Q: Which surface does the binder cover? The target is a nucleoid-associated protein from Micromonosporaceae, possibly just one domain of it, and the binder is a nanobody.

Target sequence: MSGHEYPALDRLEKLINGLHAMGGRLGERIGELAEQAAEGVSDSGFVIVRAKNDGTIVDVLLDPRAMRAASQTLAEEFLQAAQRAQEQAAESSRAAVRALLDPLPGMDGRTEPDVDRYPDVP

Starting nanobody: EVKLVESGGGLVQPGGSLRLSCAASGSISGYIFIGWYRQTPGKQRDLVADILSSGRIHYGDSVKGRFTISRDNTKNTVYLQMNSLKPEDTAVYYCYGRLSITTNYWGQGTQVTVSS

Structure prediction before any mutation:
């Protein structure tokens, strides 16, 4: 019998619920990004490093031919590959964040869990 | 699914030439390196040659100066030109490519026999 006396409050409640749903989807997407990794390769190709988007080095592959290099040369190739892996992971993170913040095509009129378009807010 | 397919093997006399081809089912520009290994019975596979995505090339010591590796990115094919063949070059030749730390592919192999 009651509960609809205040149309402006109904609109505010709907907006709050939409923001909560969008926050949940963003949290899931951010978690997925944190688990992604990228690889960097040294100039010789003998050292390959994998780094997560947070910069953590999680894997290294040394081609057996890497063992023919002097130890300082191998160290330089590892640093090169690691830097390249971290740079690639950072670039992938920036690109993915940009994609998450853009409106998705085809979201008009869709039901849950689609995020409603933001109102024009500065 | 088969990612790399070799062709061009066969029987050849010492001093002769052969050209091997390796056709990839996908783009070869994504491989960190792609190239050729060979194996004789009872021995481990040895590097013959490979090409990095950068275009840098490596050869095994026993084939340097006699073999030439090349690639055609538009045909997704890697070639091994083998000149001045010796009986010691008799082996199964495998195409090999690495996409990432965890992903690599071997072809099925093609037999090369150098014999009088």
């Amino acid at each position: 019998m009651s509960g609809h006396e205040y149309p402006a409050l109904d609109r505010l409640e709907k907006l709050i619920n939409g923001l909560h749903a969008m926050g949940g989807r963003l949290g899931e997407r951010i978690g997925e990004l944190a688990e992604q990794a990228a690889e960097g390769v040294s100039d010789s190709g003998f050292v390959i490093v994998r780094a997560k988007n947070d910069g953590t080095i999680v894997d290294v592959l040394l081609d057996p031919r890497a063992m023919r290099a002097a130890s300082q040369t191998l160290a330089e190739e590892f640093l090169q590959a690691a830097q390249r892996a971290q740079e690639q992971a950072a670039e992938s993170s920036r690109a993915a964040v940009r994609a998450l913040l853009d409106p998705l095509p085809g979201m008009d009129g869709r039901t849950e869990p689609d995020v409603d378009r933001y109102p024009d807010v500065p | 699914e088969v990612k790399l397919v070799e062709s061009g093997g066969g029987l050849v006399q010492p001093g002769g030439s052969l050209r091997l081809s390796c056709a990839a089912s996908g783009s070869i520009s994504g491989y960190i390196f792609i190239g050729w290994y060979r194996q004789t019975p009872g021995k481990q596979r040895d590097l013959v040659a490979d090409i990095l995505s950068s275009g840098r090339i490596h050869y095994g010591d026993s084939v340097k100066g006699r073999f030439t590796i090349s690639r055609d990115n538009t045909k997704n094919t890697v070639y091994l030109q083998m000149n001045s063949l010796k009986p010691e070059d008799t082996a199964v030749y495998y195409c090999y490519g690495r996409l990432s730390i965890t992903t690599n592919y071997w072809g099925q192999g093609t037999q090369v026999t150098v014999s009088s």

A: It covers a patch of strands and connecting loops, from target Glu39 to Arg50 and from Asp59 to the helical Arg65. Numbering runs sequentially along each chain, not by an antibody scheme. All structures and binding effects here are predictions, with no nanobody made or tested. Each variant adds swaps to the baseline, the best nanobody so far, and is compared with it.

Q: What does Phe33Leu do in CDR1?

A: Phe33 only grazes target Gly45 and Asp63. The variant is expected to be a stronger binder and becomes the baseline. Leu33 just brushes target Arg65, so contacts explain little; a smaller side chain may fit more easily.

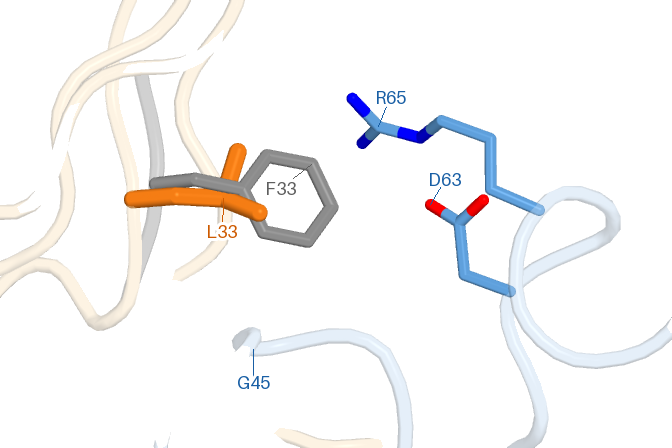
Phe33Leu near target Gly45, Asp63 and Arg65, with the old side chain gray, the new one orange and target residues blue. Dashes in these pictures mark polar contacts in a single prediction; the text follows the consensus of the predictions, so the two can differ.

Q: What about Asp50Glu+Arg98Leu?

A: Asp50 in CDR2 forms a salt bridge with target Arg65, and Arg98 in CDR3 rests against target Leu61. A far weaker binder is expected, with no reliable placement on the target. Glutamate's extra length might upset the bridge, or leucine might lack arginine's reach; the pair cannot tell us which.

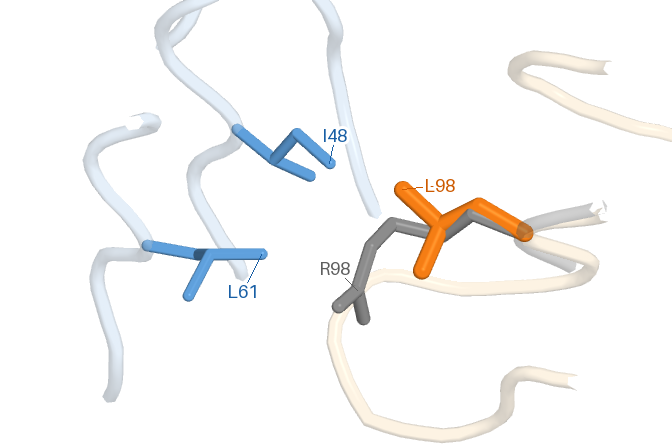
Arg98Leu overlaid on the baseline pose, beside target Ile48 and Leu61.

Q: And Leu52Asn, in CDR2?

A: Leu52 lies against the target loop at Ser44 and Gly45. This variant is expected to bind much more weakly. No dependable complex emerges, so the cause is uncertain. In these surroundings, asparagine may not make up for the lost nonpolar contact.

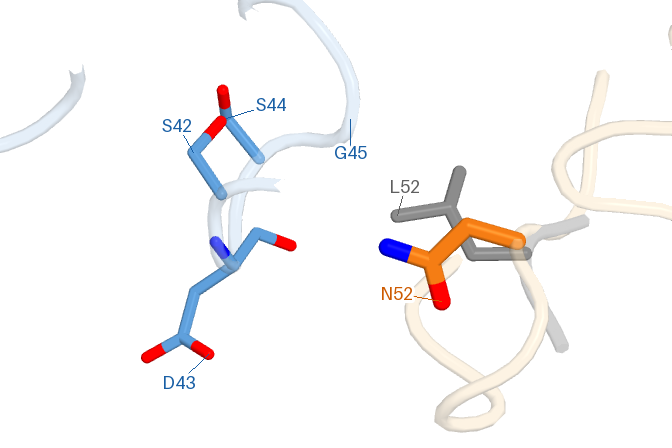
Leu52Asn overlaid on the baseline pose, along target Ser42 to Gly45.

Q: How does Ser100His fare in CDR3?

A: Ser100 makes only glancing contact with target Glu39. The expectation is a weaker binder. His100 touches Glu39 just as lightly, and the neighboring binder residue Ile101 loses contact with target Val49, but such small shifts offer no clear explanation.

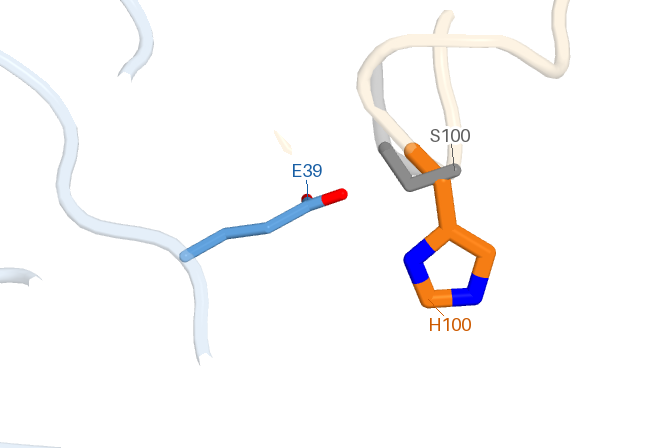
Ser100His beside target Glu39.

Q: What happens with Ile32Phe+Ser100Pro?

A: Ile32 in CDR1 sits on the hydrophobic target residues Val41 and Ile48, while Ser100 skims target Glu39. Together the swaps are expected to give a much weaker binder, whose position is unresolved. The ring could crowd that patch, or proline could distort CDR3.

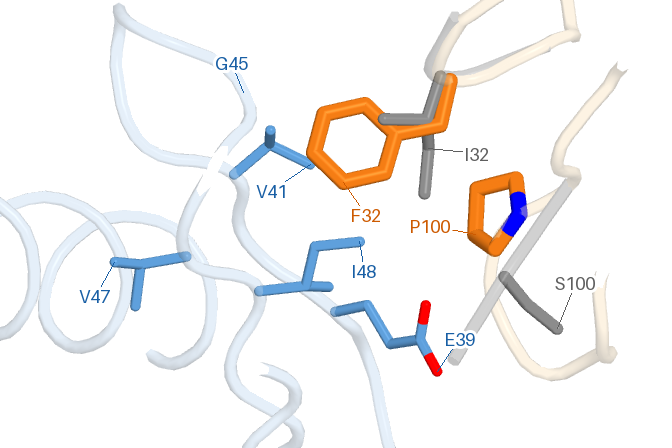
Ile32Phe+Ser100Pro overlaid on the baseline pose, near target Glu39, Val41 and Ile48.

Q: And Leu52His+Ser100Lys?

A: Leu52 meets target Ser44 and Gly45, and Ser100 is at the edge of target Glu39. Expected binding is far weaker, with no trustworthy pose. Lysine might in principle pair with the glutamate, but any benefit is hidden, perhaps because histidine fits poorly against the loop.

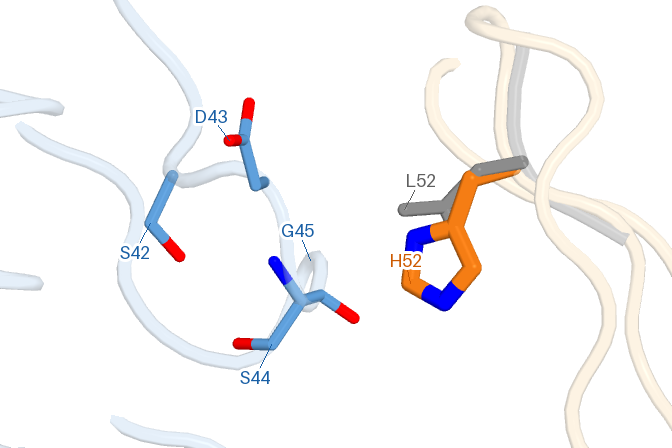
Leu52His overlaid on the baseline pose, along target Ser42 to Gly45.

Q: What comes of Ile32Pro+Arg98Val?

A: Ile32 covers target Val41 and Ile48, and Arg98 leans on target Leu61. This is expected to be a far weaker binder, and it finds no convincing orientation. Both replacements are smaller and may leave the hydrophobic patch uncovered; proline also restricts the backbone.

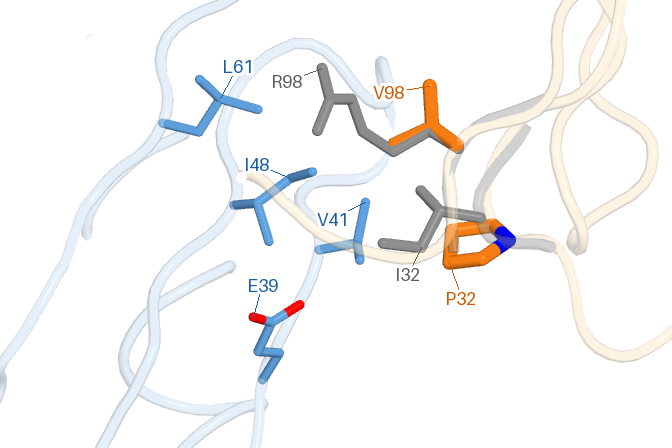
Ile32Pro+Arg98Val overlaid on the baseline pose, near target Val41, Ile48 and Leu61.

Q: What does Ile32Tyr do alone?

A: It replaces the branched side chain on target Val41 and Ile48. A weaker binder is expected. Yet Tyr32 keeps both contacts and also packs against and hydrogen-bonds to target Glu39, while binder Arg56 gains a hydrogen bond to the backbone of target Asp43. Added contacts do not guarantee improvement: the ring may suit this spot less well than isoleucine.

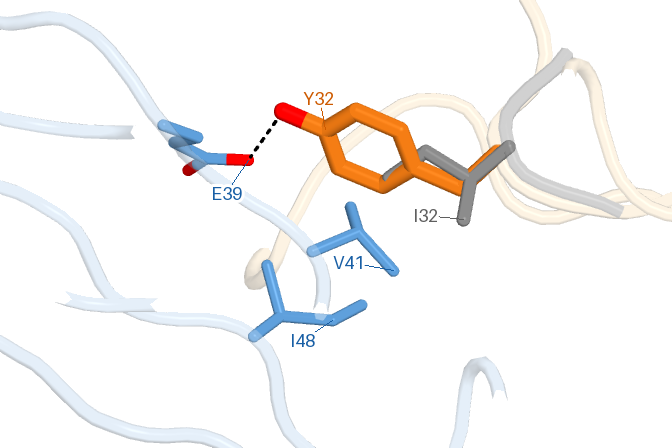
Ile32Tyr with target Glu39, Val41 and Ile48.

Q: How about Ile32Val+Leu52His?

A: Ile32 contacts target Val41 and Ile48, and Leu52 contacts target Ser44 and Gly45. The pair is expected to weaken binding greatly, leaving no reliable pose. Both variants containing His52 behave this way, which casts suspicion on histidine without clearing the shorter valine.

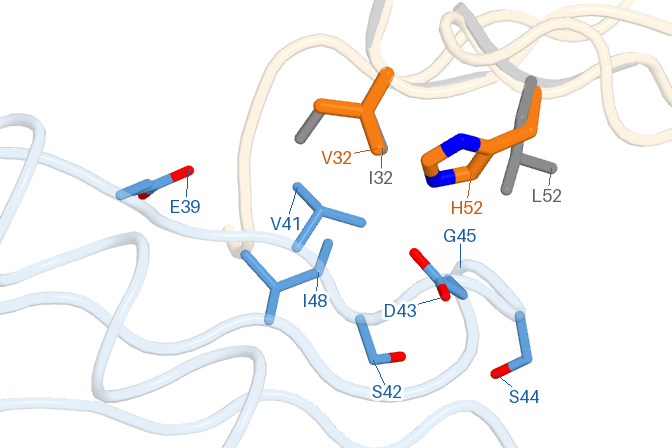
Ile32Val+Leu52His overlaid on the baseline pose, near target Val41, Ser44, Gly45 and Ile48.

Q: And Ile32Phe+Ile101Asn?

A: Ile32 lies on target Val41 and Ile48. Ile101 in CDR3 nestles among target Glu39, Ile48, Val49, Arg50, Asp59, Val60 and Leu61, and its backbone hydrogen-bonds to Glu39. The variant is expected to be a much weaker binder, with its placement uncertain. Burying a polar amide in that pocket is plausibly costly, though Phe32 may share the blame.

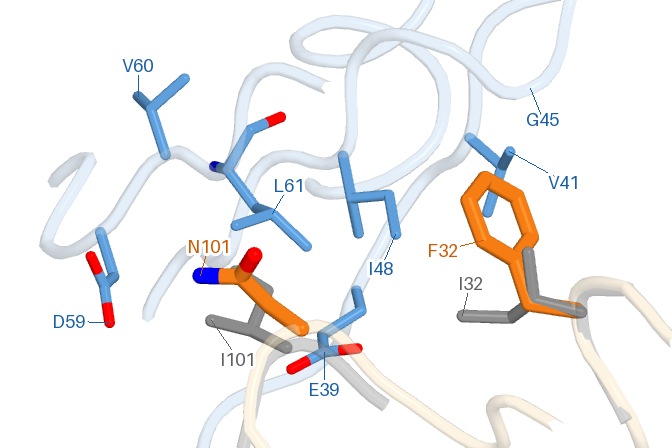
Ile32Phe+Ile101Asn overlaid on the baseline pose, near target Glu39, Val41, Ile48 and Leu61.

Q: What about Ile57Lys+Thr102Asp?

A: Ile57 in CDR2 has no lasting target contact, and Thr102 in CDR3 grazes target Arg50. A stronger binder is expected, and both swaps enter the baseline. Asp102 forms a salt bridge with Arg50, despite the like charge of target Asp59 nearby. Lys57 makes no steady contact, while binder Arg56 gains a hydrogen bond to the backbone of target Asp43. The bridge is a plausible contributor, but the swaps are not separated here.

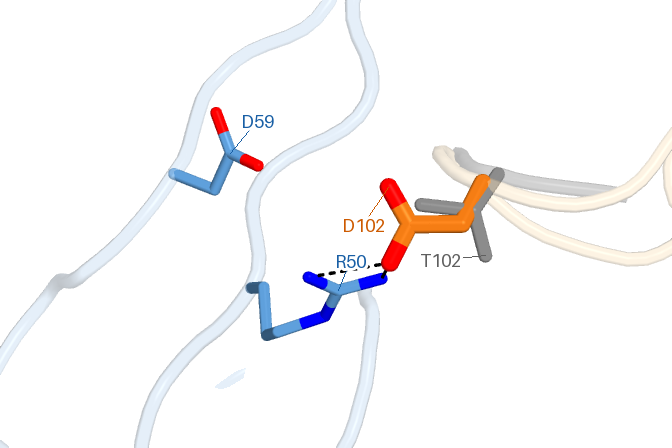
Thr102Asp with target Arg50 and Asp59.

Q: What follows from Asp102Phe?

A: Asp102 pairs with target Arg50 and sits close to target Asp59. This variant is expected to bind more weakly. Phe102 packs against Asp59, removing the repulsion but also the salt bridge, which suggests the bridge is worth more than the repulsion costs.

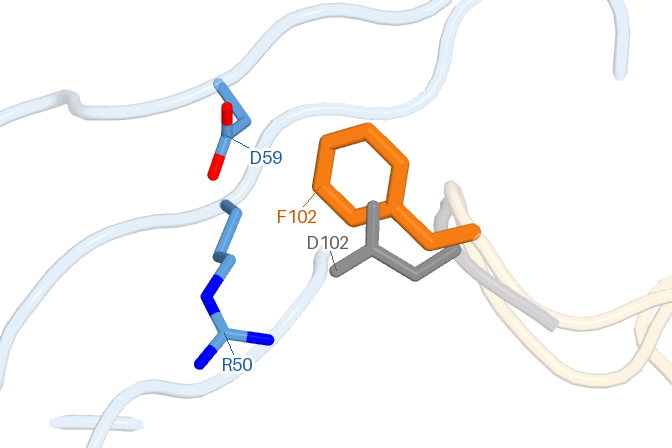
Asp102Phe with target Arg50 and Asp59.

Q: And Leu52Asn+His58Phe, both in CDR2?

A: Leu52 now rests on target Gly45. His58 lies against target Phe46 and hydrogen-bonds to the backbone of target Ser44. The result is expected to be a stronger binder and becomes the baseline.

Asn52 packs on Ser44 and hydrogen-bonds to the target backbone at Asp43 and Ser44, while Phe58 keeps the Phe46 contact. Binder Ile32 and Leu33 gain contacts with target Gly45 and Phe46, respectively. Binder Arg56 lets go of Asp43 and Ser44, and Ile101 of target Val49.

Leu52Asn alone fared badly on an earlier baseline, so context matters. Perhaps Asn52 takes over hydrogen bonding to the loop while Phe58 supplies nonpolar packing, though the intervening swaps at 57 and 102 could also matter.

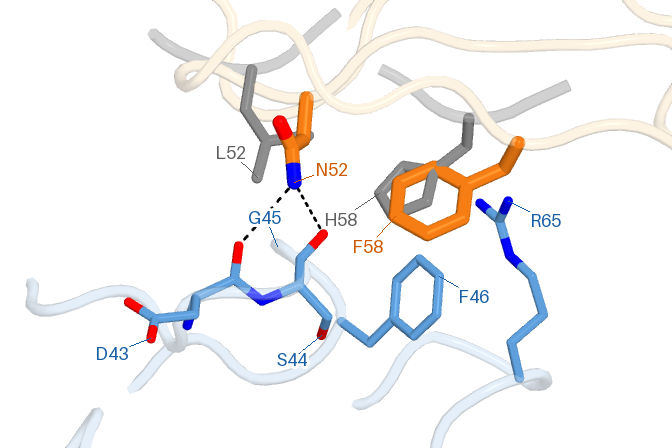
Leu52Asn+His58Phe near target Asp43 to Phe46 and Arg65.

Q: What does Ser54Asn do?

A: Ser54 in CDR2 has no consistent contact with the target. Expected binding is about unchanged, so the baseline stays. Asn54 adds a hydrogen bond to the backbone of target Asp43, but that may merely replace a bond to water.

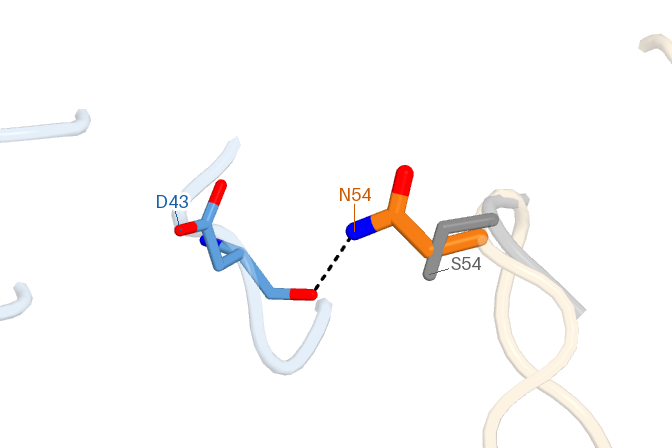
Ser54Asn beside target Asp43.

Q: And Asn52Trp?

A: Asn52 hydrogen-bonds to the target backbone at Asp43 and Ser44 and packs on the latter. With tryptophan, a far weaker binder is expected, and no credible pose emerges. The large ring probably cannot fit against the loop or reproduce those bonds.

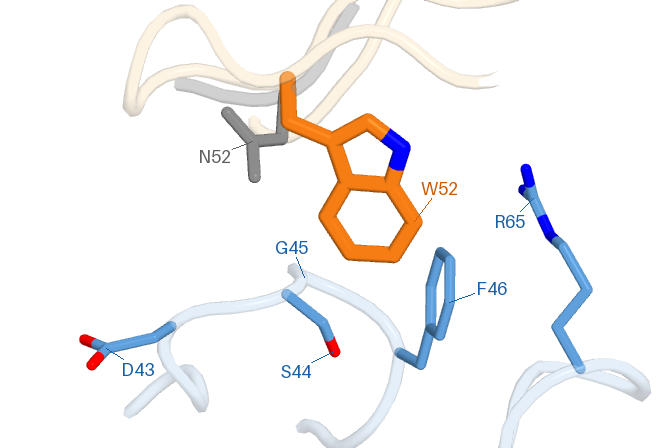
Asn52Trp overlaid on the baseline pose, near target Asp43 to Phe46 and Arg65.

Q: How does Ile101Trp+Asp102Trp fare?

A: Ile101 fills the pocket around target Ile48, Val60 and Leu61, and Asp102 bridges to target Arg50. The variant is expected to bind far more weakly, with no dependable placement. Trp101 may overfill the pocket, and Trp102 cannot form the salt bridge; their shares are unknown.

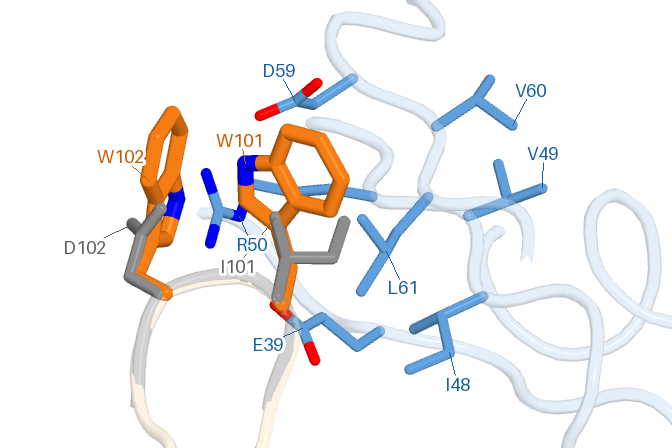
Ile101Trp+Asp102Trp overlaid on the baseline pose, near target Ile48, Arg50, Val60 and Leu61.

Q: What about Thr103Asn?

A: Thr103 in CDR3 makes no steady target contact. The variant is expected to be about as strong a binder as the baseline, which is kept. Asn103 also stays off the target, likely explaining the similarity.

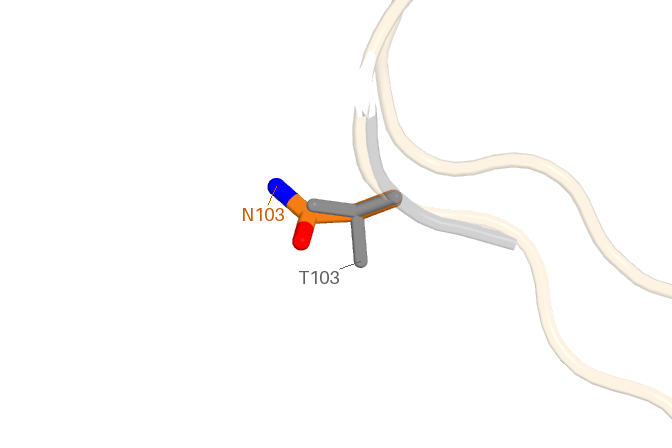
Thr103Asn, with no target residue close enough to draw.

Q: Which design is best overall?

A: The one carrying Phe33Leu+Leu52Asn+Ile57Lys+His58Phe+Thr102Asp. It is expected to be a far stronger binder than the starting nanobody, and its interface is predicted with confidence.

Final nanobody: EVKLVESGGGLVQPGGSLRLSCAASGSISGYILIGWYRQTPGKQRDLVADINSSGRKFYGDSVKGRFTISRDNTKNTVYLQMNSLKPEDTAVYYCYGRLSIDTNYWGQGTQVTVSS

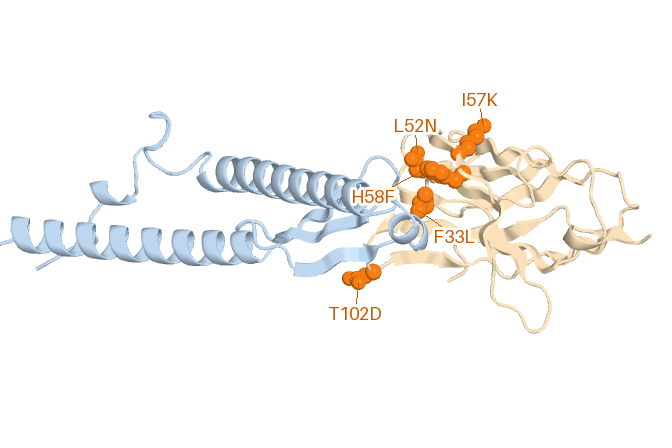
The final complex, with the target pale blue, the binder pale orange and side chains that differ from the start as orange spheres.

Q: What does this target want from a binder?

A: The predictions favor aliphatic side chains on its hydrophobic strands: binder Ile101 in the pocket by target Ile48, Val60 and Leu61, and binder Ile32 on target Val41 and Ile48, with binder Arg98 lying across Ile48 and Leu61. At the target loop, they favor binder Asn52 bonding to the backbone of Asp43 and Ser44, in combination with binder Phe58, which joins Leu33 against target Phe46. Acidic partners suit the target's arginines: binder Asp102 for Arg50, and binder Asp50, with Leu47 alongside, for Arg65.

They disfavor tyrosine at binder position 32, histidine at 100, phenylalanine at 102, tryptophan at 52, and Asn52 without its accompanying swaps. Replacing binder Asp50, Arg98 or Ile101 also looks risky, although that evidence comes only from paired swaps.